# Reading the surface of a DUF982 protein, side chain by side chain

The target is a DUF982 domain-containing protein from the Rhizobium/Agrobacterium group. Its binding site is mostly helical, with a short loop at one edge.

Target sequence: MVLEEKTRSDWNEPVYVQVARRAPDTIHNPTEALNFLANAWKGSRKKHSFAREICAAAALGQVSPETAREAFVEAASEARMVIGAPHTEARS

The starting design, an 84-residue minibinder: MNLEPEEEYERRRELFRRIYEGGKRRVEEIKSSSLSSERKREKLRQLLKIIEDFIEMAKEEGFDELAEEAKRLLKEAKEALAAQ

Folding the sequences together gives this model.
């Protein structure tokens, strides 16, 4: 129930984020996402508020971790903080 | 009729109630766990931050009754942390 508890709630794929030329960060689960949402935003935004709520719910076992991932990615993308492994690129 | 704002309010109220109930259950799980005192303290500190954030969110949404319940839960969690 120790380290495996953290691993049990980890997302299948992490989310890579970066704030304003700081070192990139890797967010692995709803608890880490909640901390990022709380520290990275000063003002409230529609997607930011929902992401905080869903990540809190997931951190407390009330919704799936993947549901929180979706909400977090939408909020972080709106804030232009998502980086790293882009899912698609025009390669033809 | 479509009362979309009232339906959204009830959905969010239900979500907030579930978060509160999850926090309540989490406090009990940590207290009764076989984790070391240091691990219990670590988890309780993380939980305090989640509960504090929840209280702020509940106040912002006007869920004052839940905010007051969550303040009492925060006090319980702080007492549990101090007991470790």
């Amino acid at each position: 129930m120790v380290l495996e508890e953290k691993t049990r709630s980890d997302w299948n794929e992490p989310v890579y984020v970066q704030v304003a030329r700081r070192a990139p960060d890797t967010i692995h689960n709803p608890t880490e996402a909640l901390n990022f949402l709380a520290n990275a935003w000063k003002g409230s935004r529609k997607k930011h508020s929902f992401a905080r709520e869903i990540c809190a719910a997931a951190a407390l076992g009330q919704v799936s971790p993947e549901t929180a991932r979706e909400a977090f990615v939408e909020a972080a993308s709106e804030a232009r903080m998502v980086i790293g492994a882009p899912h698609t690129e025009a390669r033809s | 009729m479509n009362l979309e704002p009232e339906e959204e309010y009830e959905r969010r109220r239900e979500l907030f109630r579930r978060i509160y109930e999850g926090g309540k259950r989490r406090v009990e799980e940590i207290k009764s766990s076989s984790l070391s005192s240091e691990r219990k303290r670590e988890k309780l500190r993380q939980l305090l931050k989640i509960i504090e954030d929840f209280i702020e969110m509940a106040k912002e949404e006007g869920f004052d009754e839940l905010a007051e319940e969550a303040k009492r839960l925060l006090k319980e969690a702080k007492e549990a942390l101090a007991a470790q």

On the target, L34, A38, A56, A57, A59 and L60 offer nonpolar surface, R52 and E53 supply neighboring opposite charges, and G61 and Q62 form the loop.

All structures and binding changes here are computed, with no measurement to confirm them. Each round makes substitutions in the current lead, the best design so far.

## Helix 2 and the nonpolar patch

Round 1 tries I50->D and M57->D, and predicted binding is far looser than the starting design's. Binder I50 originally rests against target L34 and L60, and M57 against target R52 and E53. With both aspartates, the binder cannot be placed reliably. Burying charge where nonpolar side chains sat is a likely cost.

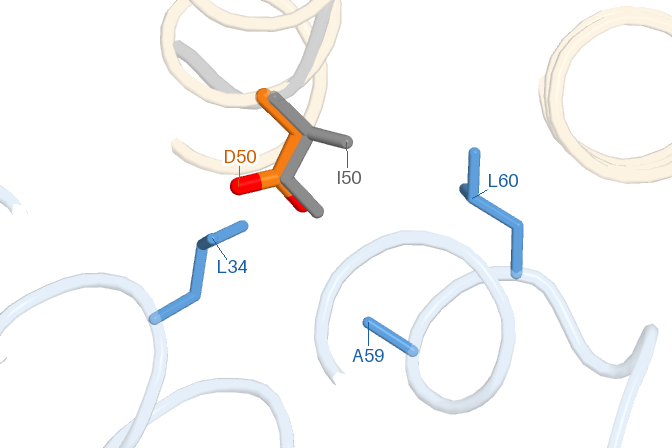
I50->D overlaid on the earlier pose near target L34, A59 and L60, with the old side chain gray, the new one orange and target residues blue. Only one of the repeated predictions is pictured each time, with dashes for its possible hydrogen bonds; the text goes by what most predictions agree on, which may be fewer bonds.

With D53->N in round 2, the binder is expected to bind less strongly. Its aspartate forms a salt bridge with target R52, whereas asparagine touches target L34 and hydrogen-bonds to N35. Binder L15 also loses target I54. The new contacts apparently do not repay the losses.

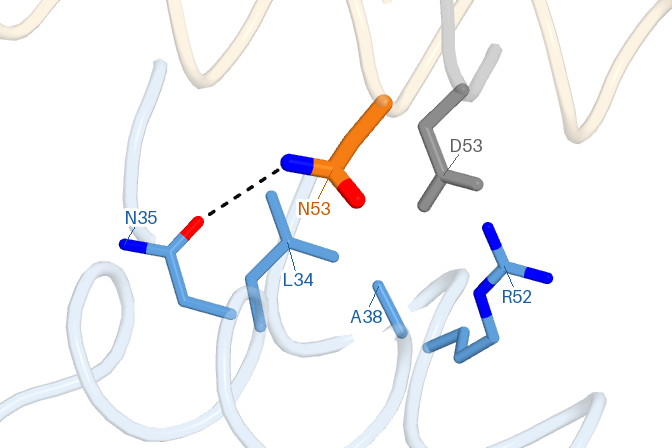
D53->N beside target L34, N35, A38 and R52.

In round 3, L47->G makes modelled binding worse. The leucine only grazes target L60, and the glycine grazes target Q62 in a changed pose. Glycine's flexibility may unsettle helix 2.

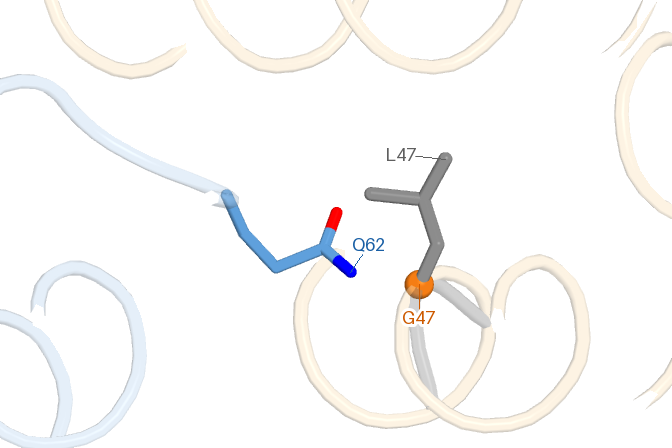
L47->G near target Q62, with the old binder overlaid on the new pose.

Round 4 pairs R39->V with E56->H, and predicted affinity drops sharply. Binder R39 brushes target L3 and K6, and E56 brushes target R52. Neither replacement holds a steady contact, and the pose changes. Such light contacts do not explain so large a drop.

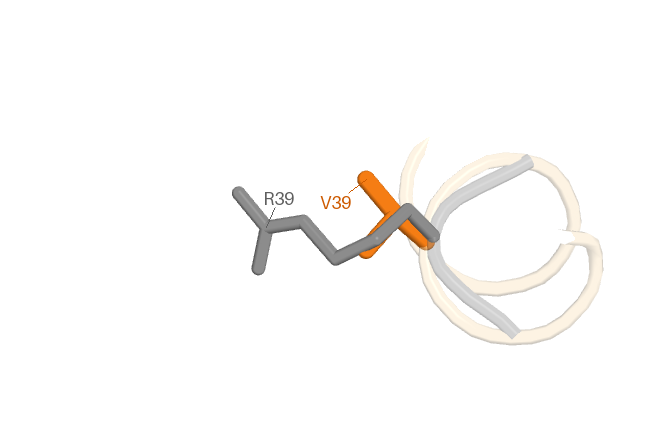
R39->V, with the old binder overlaid on the new pose.

## The middle of helix 1

Round 5's I19->L is predicted to leave the binder far inferior to the current lead. The isoleucine nestles against target E53, A56 and A57, but leucine yields no dependable pose. The two differ only in branching, which suggests that shape matters here.

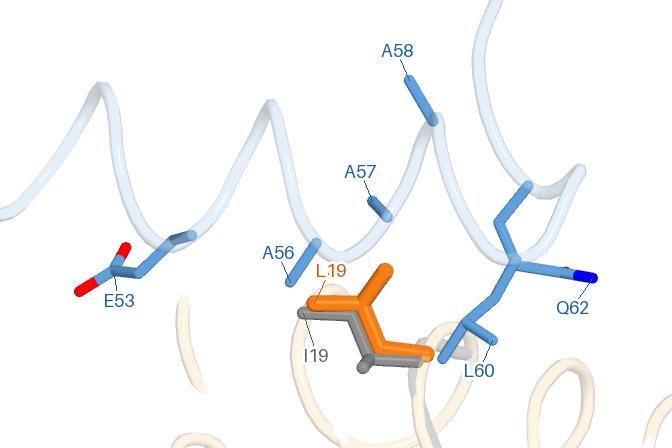
I19->L overlaid on the earlier pose near target E53, A56, A57 and L60.

Round 6 brings G22->Y and, in helix 3, A82->K. The computed outcome is a steep decline. Binder G22 skims target L60 and Q62, A82 has no lasting contact, and the variant's placement is uncertain. A ring may not fit where glycine sits, though the substitutions are not tested separately.

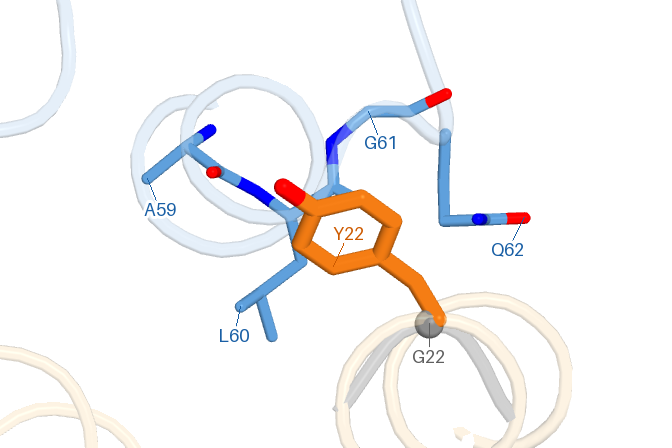
G22->Y overlaid on the earlier pose near target A59, L60, G61 and Q62.

## Around the target's charged pair

Round 7 combines F16->Y in helix 1 with D53->I in helix 2, and predicted binding is tighter. Tyrosine keeps phenylalanine's packing against target E53 and adds a hydrogen bond to it. Isoleucine trades the salt bridge with target R52 for nonpolar contact with target L34 and A38. Binder M57 gains target A56, while L15 loses target I54.

Isoleucine plausibly suits this greasy patch better than asparagine does, but either substitution could be behind the gain. Both carry forward.

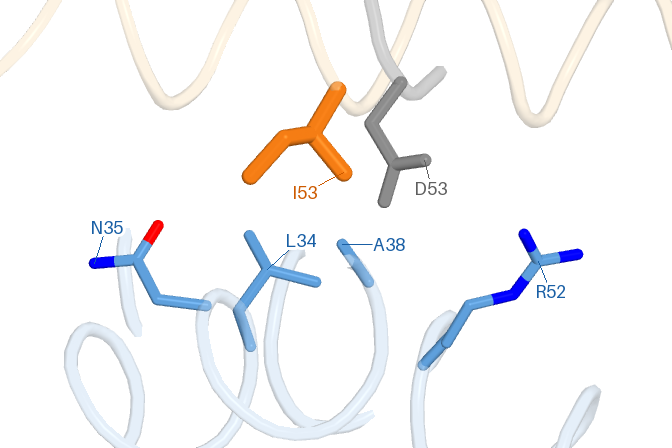
D53->I beside target L34, N35, A38 and R52.

Given R12->K in helix 1 and I50->Y in helix 2, round 8's binder is expected to bind much less strongly. In the current lead, R12 makes a salt bridge with target E53, and I50 fits against target T31, L34 and L60. No reliable pose emerges for the variant. Lysine's shorter reach or a buried tyrosine hydroxyl could be responsible.

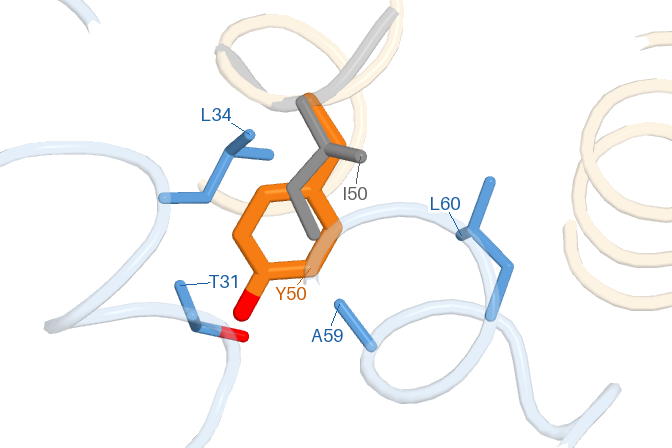
I50->Y overlaid on the earlier pose near target T31, L34, A59 and L60.

In round 9, E61->R in helix 2 makes modelled binding better. The glutamate holds a negative charge close to target E53, and arginine turns that likely repulsion into a salt bridge. This seems to outweigh binder M57 losing target A56. R61 joins the current lead.

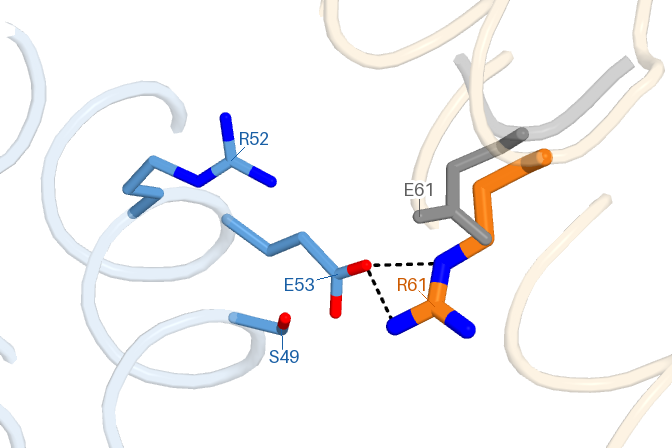
E61->R beside target S49, R52 and E53.

## Helix 3

Round 10 tests E69->K, and predicted affinity roughly matches the current lead's. Neither side chain steadily touches the target, so this charge reversal appears to have no partner to act on. E69 stays.

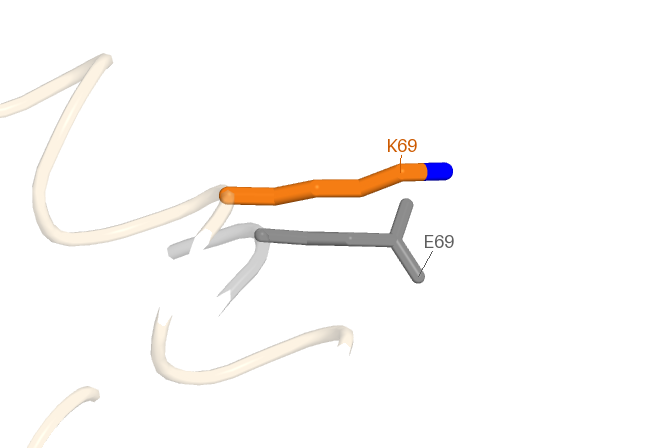
E69->K on the binder.

## Helix 1 and the target's loop

In round 11, I19->F with G22->F is predicted to make a far inferior binder. I19 lies against target A56 and A57, whereas F19 meets target E53, A57 and Q62. F22 presses on target L60 and Q62, which glycine only skims. Despite the added contacts, two rings may crowd this close approach.

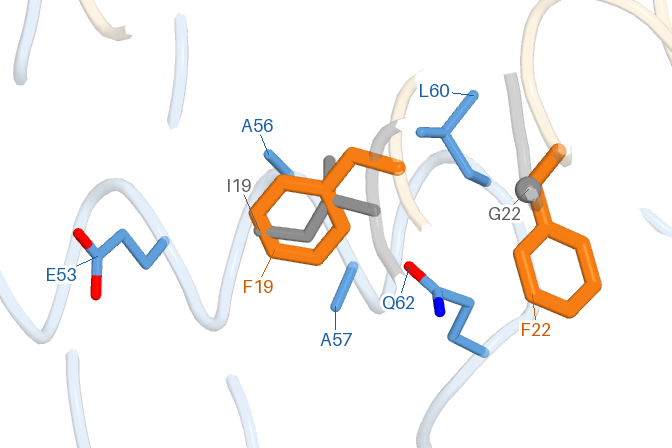
I19->F and G22->F beside target E53, A56, A57, L60 and Q62.

Round 12 introduces R18->H and G23->Y, and the computed result is a large decline. Like arginine, H18 has a backbone-mediated hydrogen bond with target Q62. Where glycine hardly reaches target L60, Y23 packs against it and hydrogen-bonds to the backbone of target A56. Binder R26 and M57 gain target L60 and A56, respectively. These contacts leave the decline unexplained.

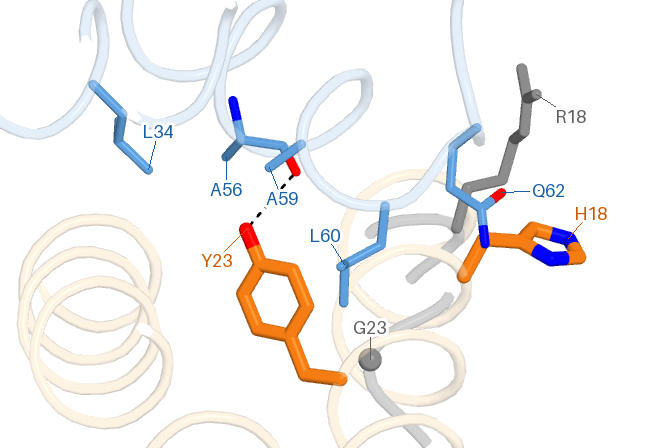
G23->Y and R18->H beside target L34, A56, A59, L60 and Q62.

Round 13's R18->L is about indistinguishable from the current lead in predicted binding. Arginine hydrogen-bonds to the backbone of target Q62, while leucine bonds to that residue through its own backbone and packs against it. The charge seems dispensable, but R18 stays.

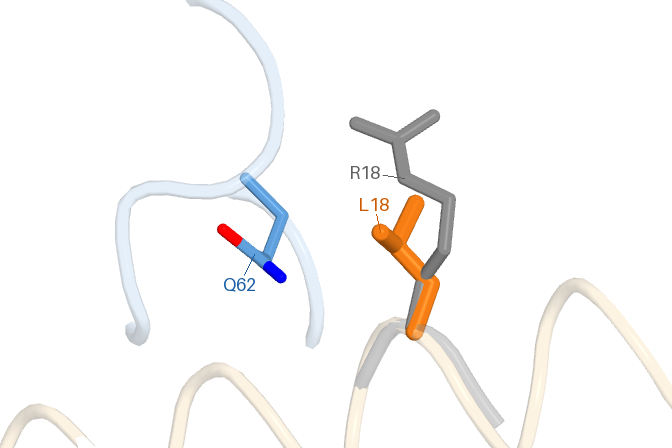
R18->L beside target Q62.

## Across helices 1 and 2

With R12->Y and L47->N, round 14's binder is expected to bind much less strongly. In helix 1, tyrosine replaces the salt bridge to target E53 with packing alone. In helix 2, asparagine grazes target L60 as leucine does. Binder R39 gains a salt bridge to target E5, apparently too little to compensate.

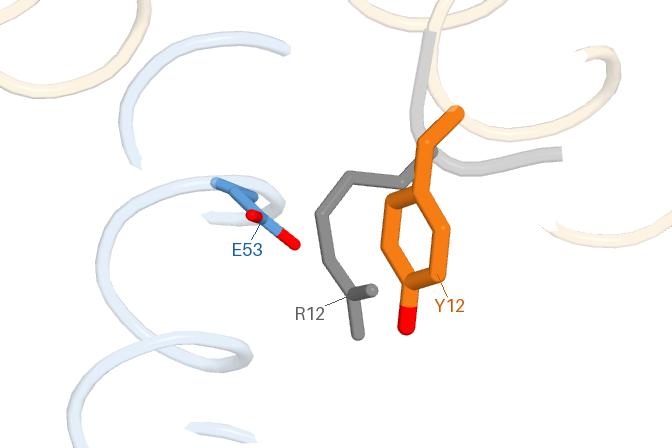
R12->Y beside target E53.

In round 15, M1->S at the binder's N-terminus and K49->R in helix 2 make modelled binding better. Position 1 has no steady target contact either way, and both lysine and arginine merely brush target N35. Binder L15 newly leans on target E53, but the contacts offer no clear cause. Both substitutions carry forward.

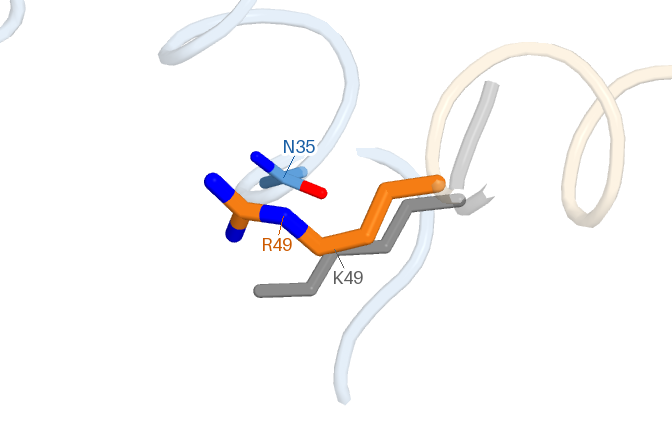
K49->R beside target N35.

Round 16 puts E60->P in helix 2, and predicted affinity is about level. Proline gives up a salt bridge with target R52 and makes no steady contact. Binder L15 also loses target E53, and I50 loses target T31. These contacts may matter little, and proline may be tolerable late in the helix. E60 stays.

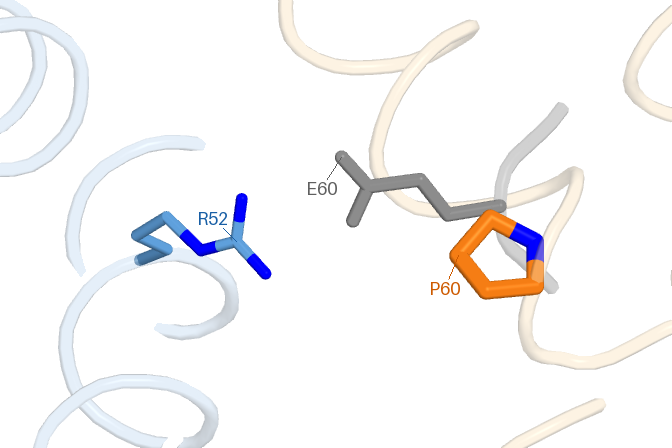
E60->P beside target R52.

Round 17's I19->H and I50->A are predicted to leave the binder far behind the current lead. In helix 1, histidine keeps target A57 but trades E53 and A56 for Q62. In helix 2, alanine keeps target A59 but loses T31, L34 and L60.

Binder R49, F54 and M57 pick up contacts, while L15 and I53 each shed one. The likely problem is disrupted nonpolar packing on both helices.

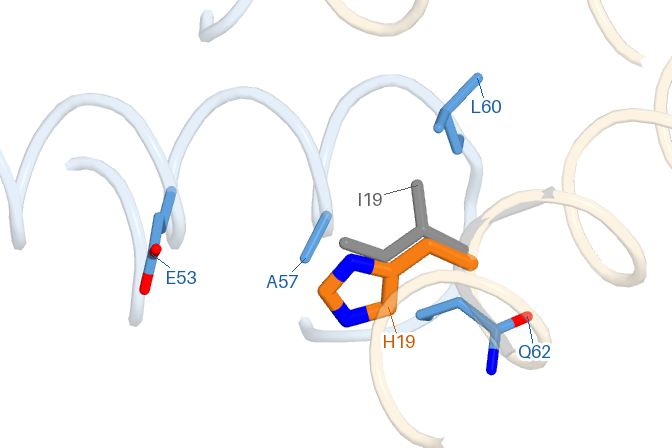
I19->H near target E53, A57, L60 and Q62, with the old binder overlaid on the new pose.

Round 18 makes the substitutions R12->Y and R49->T, and computed binding declines. Threonine brushes target N35 just as arginine does, while tyrosine again reduces the salt bridge with target E53 to packing. Both Y12 variants fare worse, which points to that bridge, though neither isolates it.

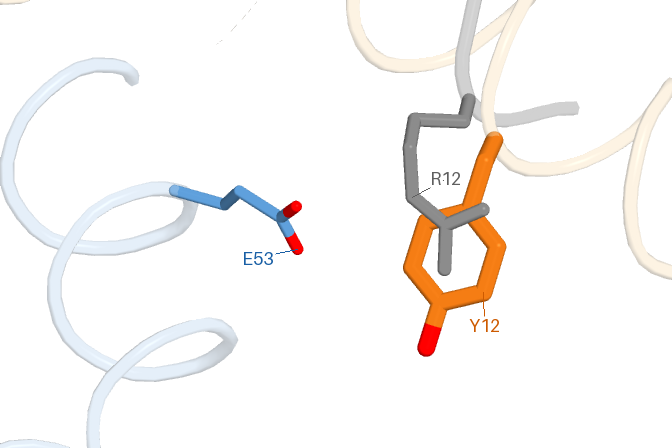
R12->Y beside target E53.

Round 19 tries I50->F and R61->H in helix 2, and predicted binding is essentially unchanged. Phenylalanine keeps target L34 and L60, exchanging T31 and A59 for A56. Histidine replaces the salt bridge to target E53 with hydrogen bonds to target S49 and E53. Each may be an adequate substitute, or their effects may cancel. Neither is kept.

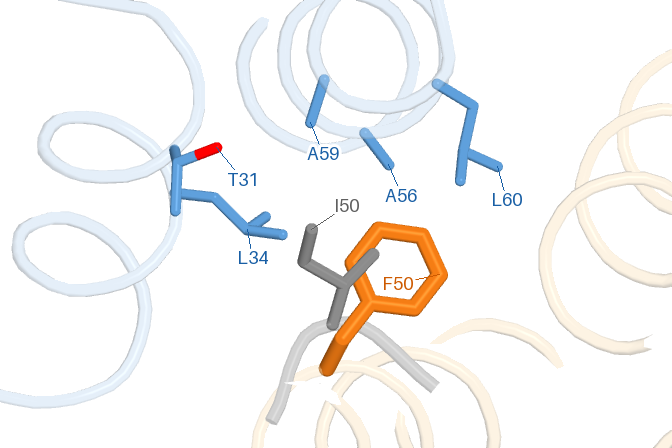
I50->F beside target T31, L34, A56, A59 and L60.

## The whole interface

The best design is round 15's, carrying M1->S, F16->Y, K49->R, D53->I and E61->R. It is predicted to bind far better than the start, and its interface is modelled with confidence.

Final sequence: SNLEPEEEYERRRELYRRIYEGGKRRVEEIKSSSLSSERKREKLRQLLRIIEIFIEMAKERGFDELAEEAKRLLKEAKEALAAQ

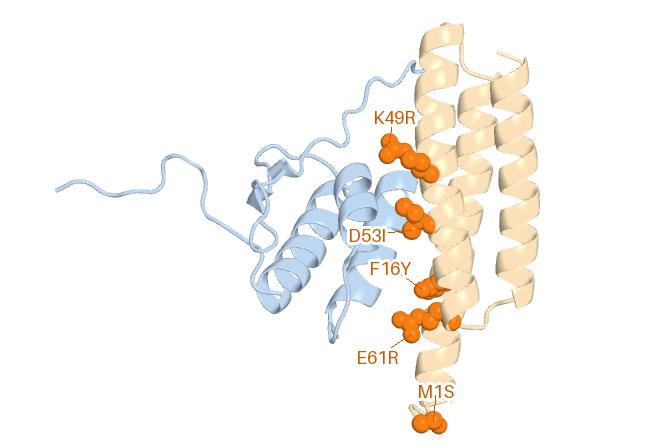
The final complex, with the target pale blue, the binder pale orange and side chains that differ from the start as orange spheres.

The predictions favor a closely fitted nonpolar center. Binder position 19 wants isoleucine against target A56 and A57, since even leucine fares badly. Position 50 wants a substantial hydrophobe over target L34 and L60: isoleucine, or possibly phenylalanine. Binder I53 extends that surface to target A38, and M57 lies along target R52 and E53.

They also favor surrounding target E53 with positive charges and hydrogen-bond donors, here binder R12, Y16 and R61. The evidence is cleanest at position 61, while binder positions 18, 60 and 69 look more forgiving.

The predictions argue against an acid at binder position 61 and glycine at 47. Judging from paired substitutions, they also disfavor aspartates at 50 and 57, tyrosine at 12, and aromatic rings in place of the glycines at 22 and 23.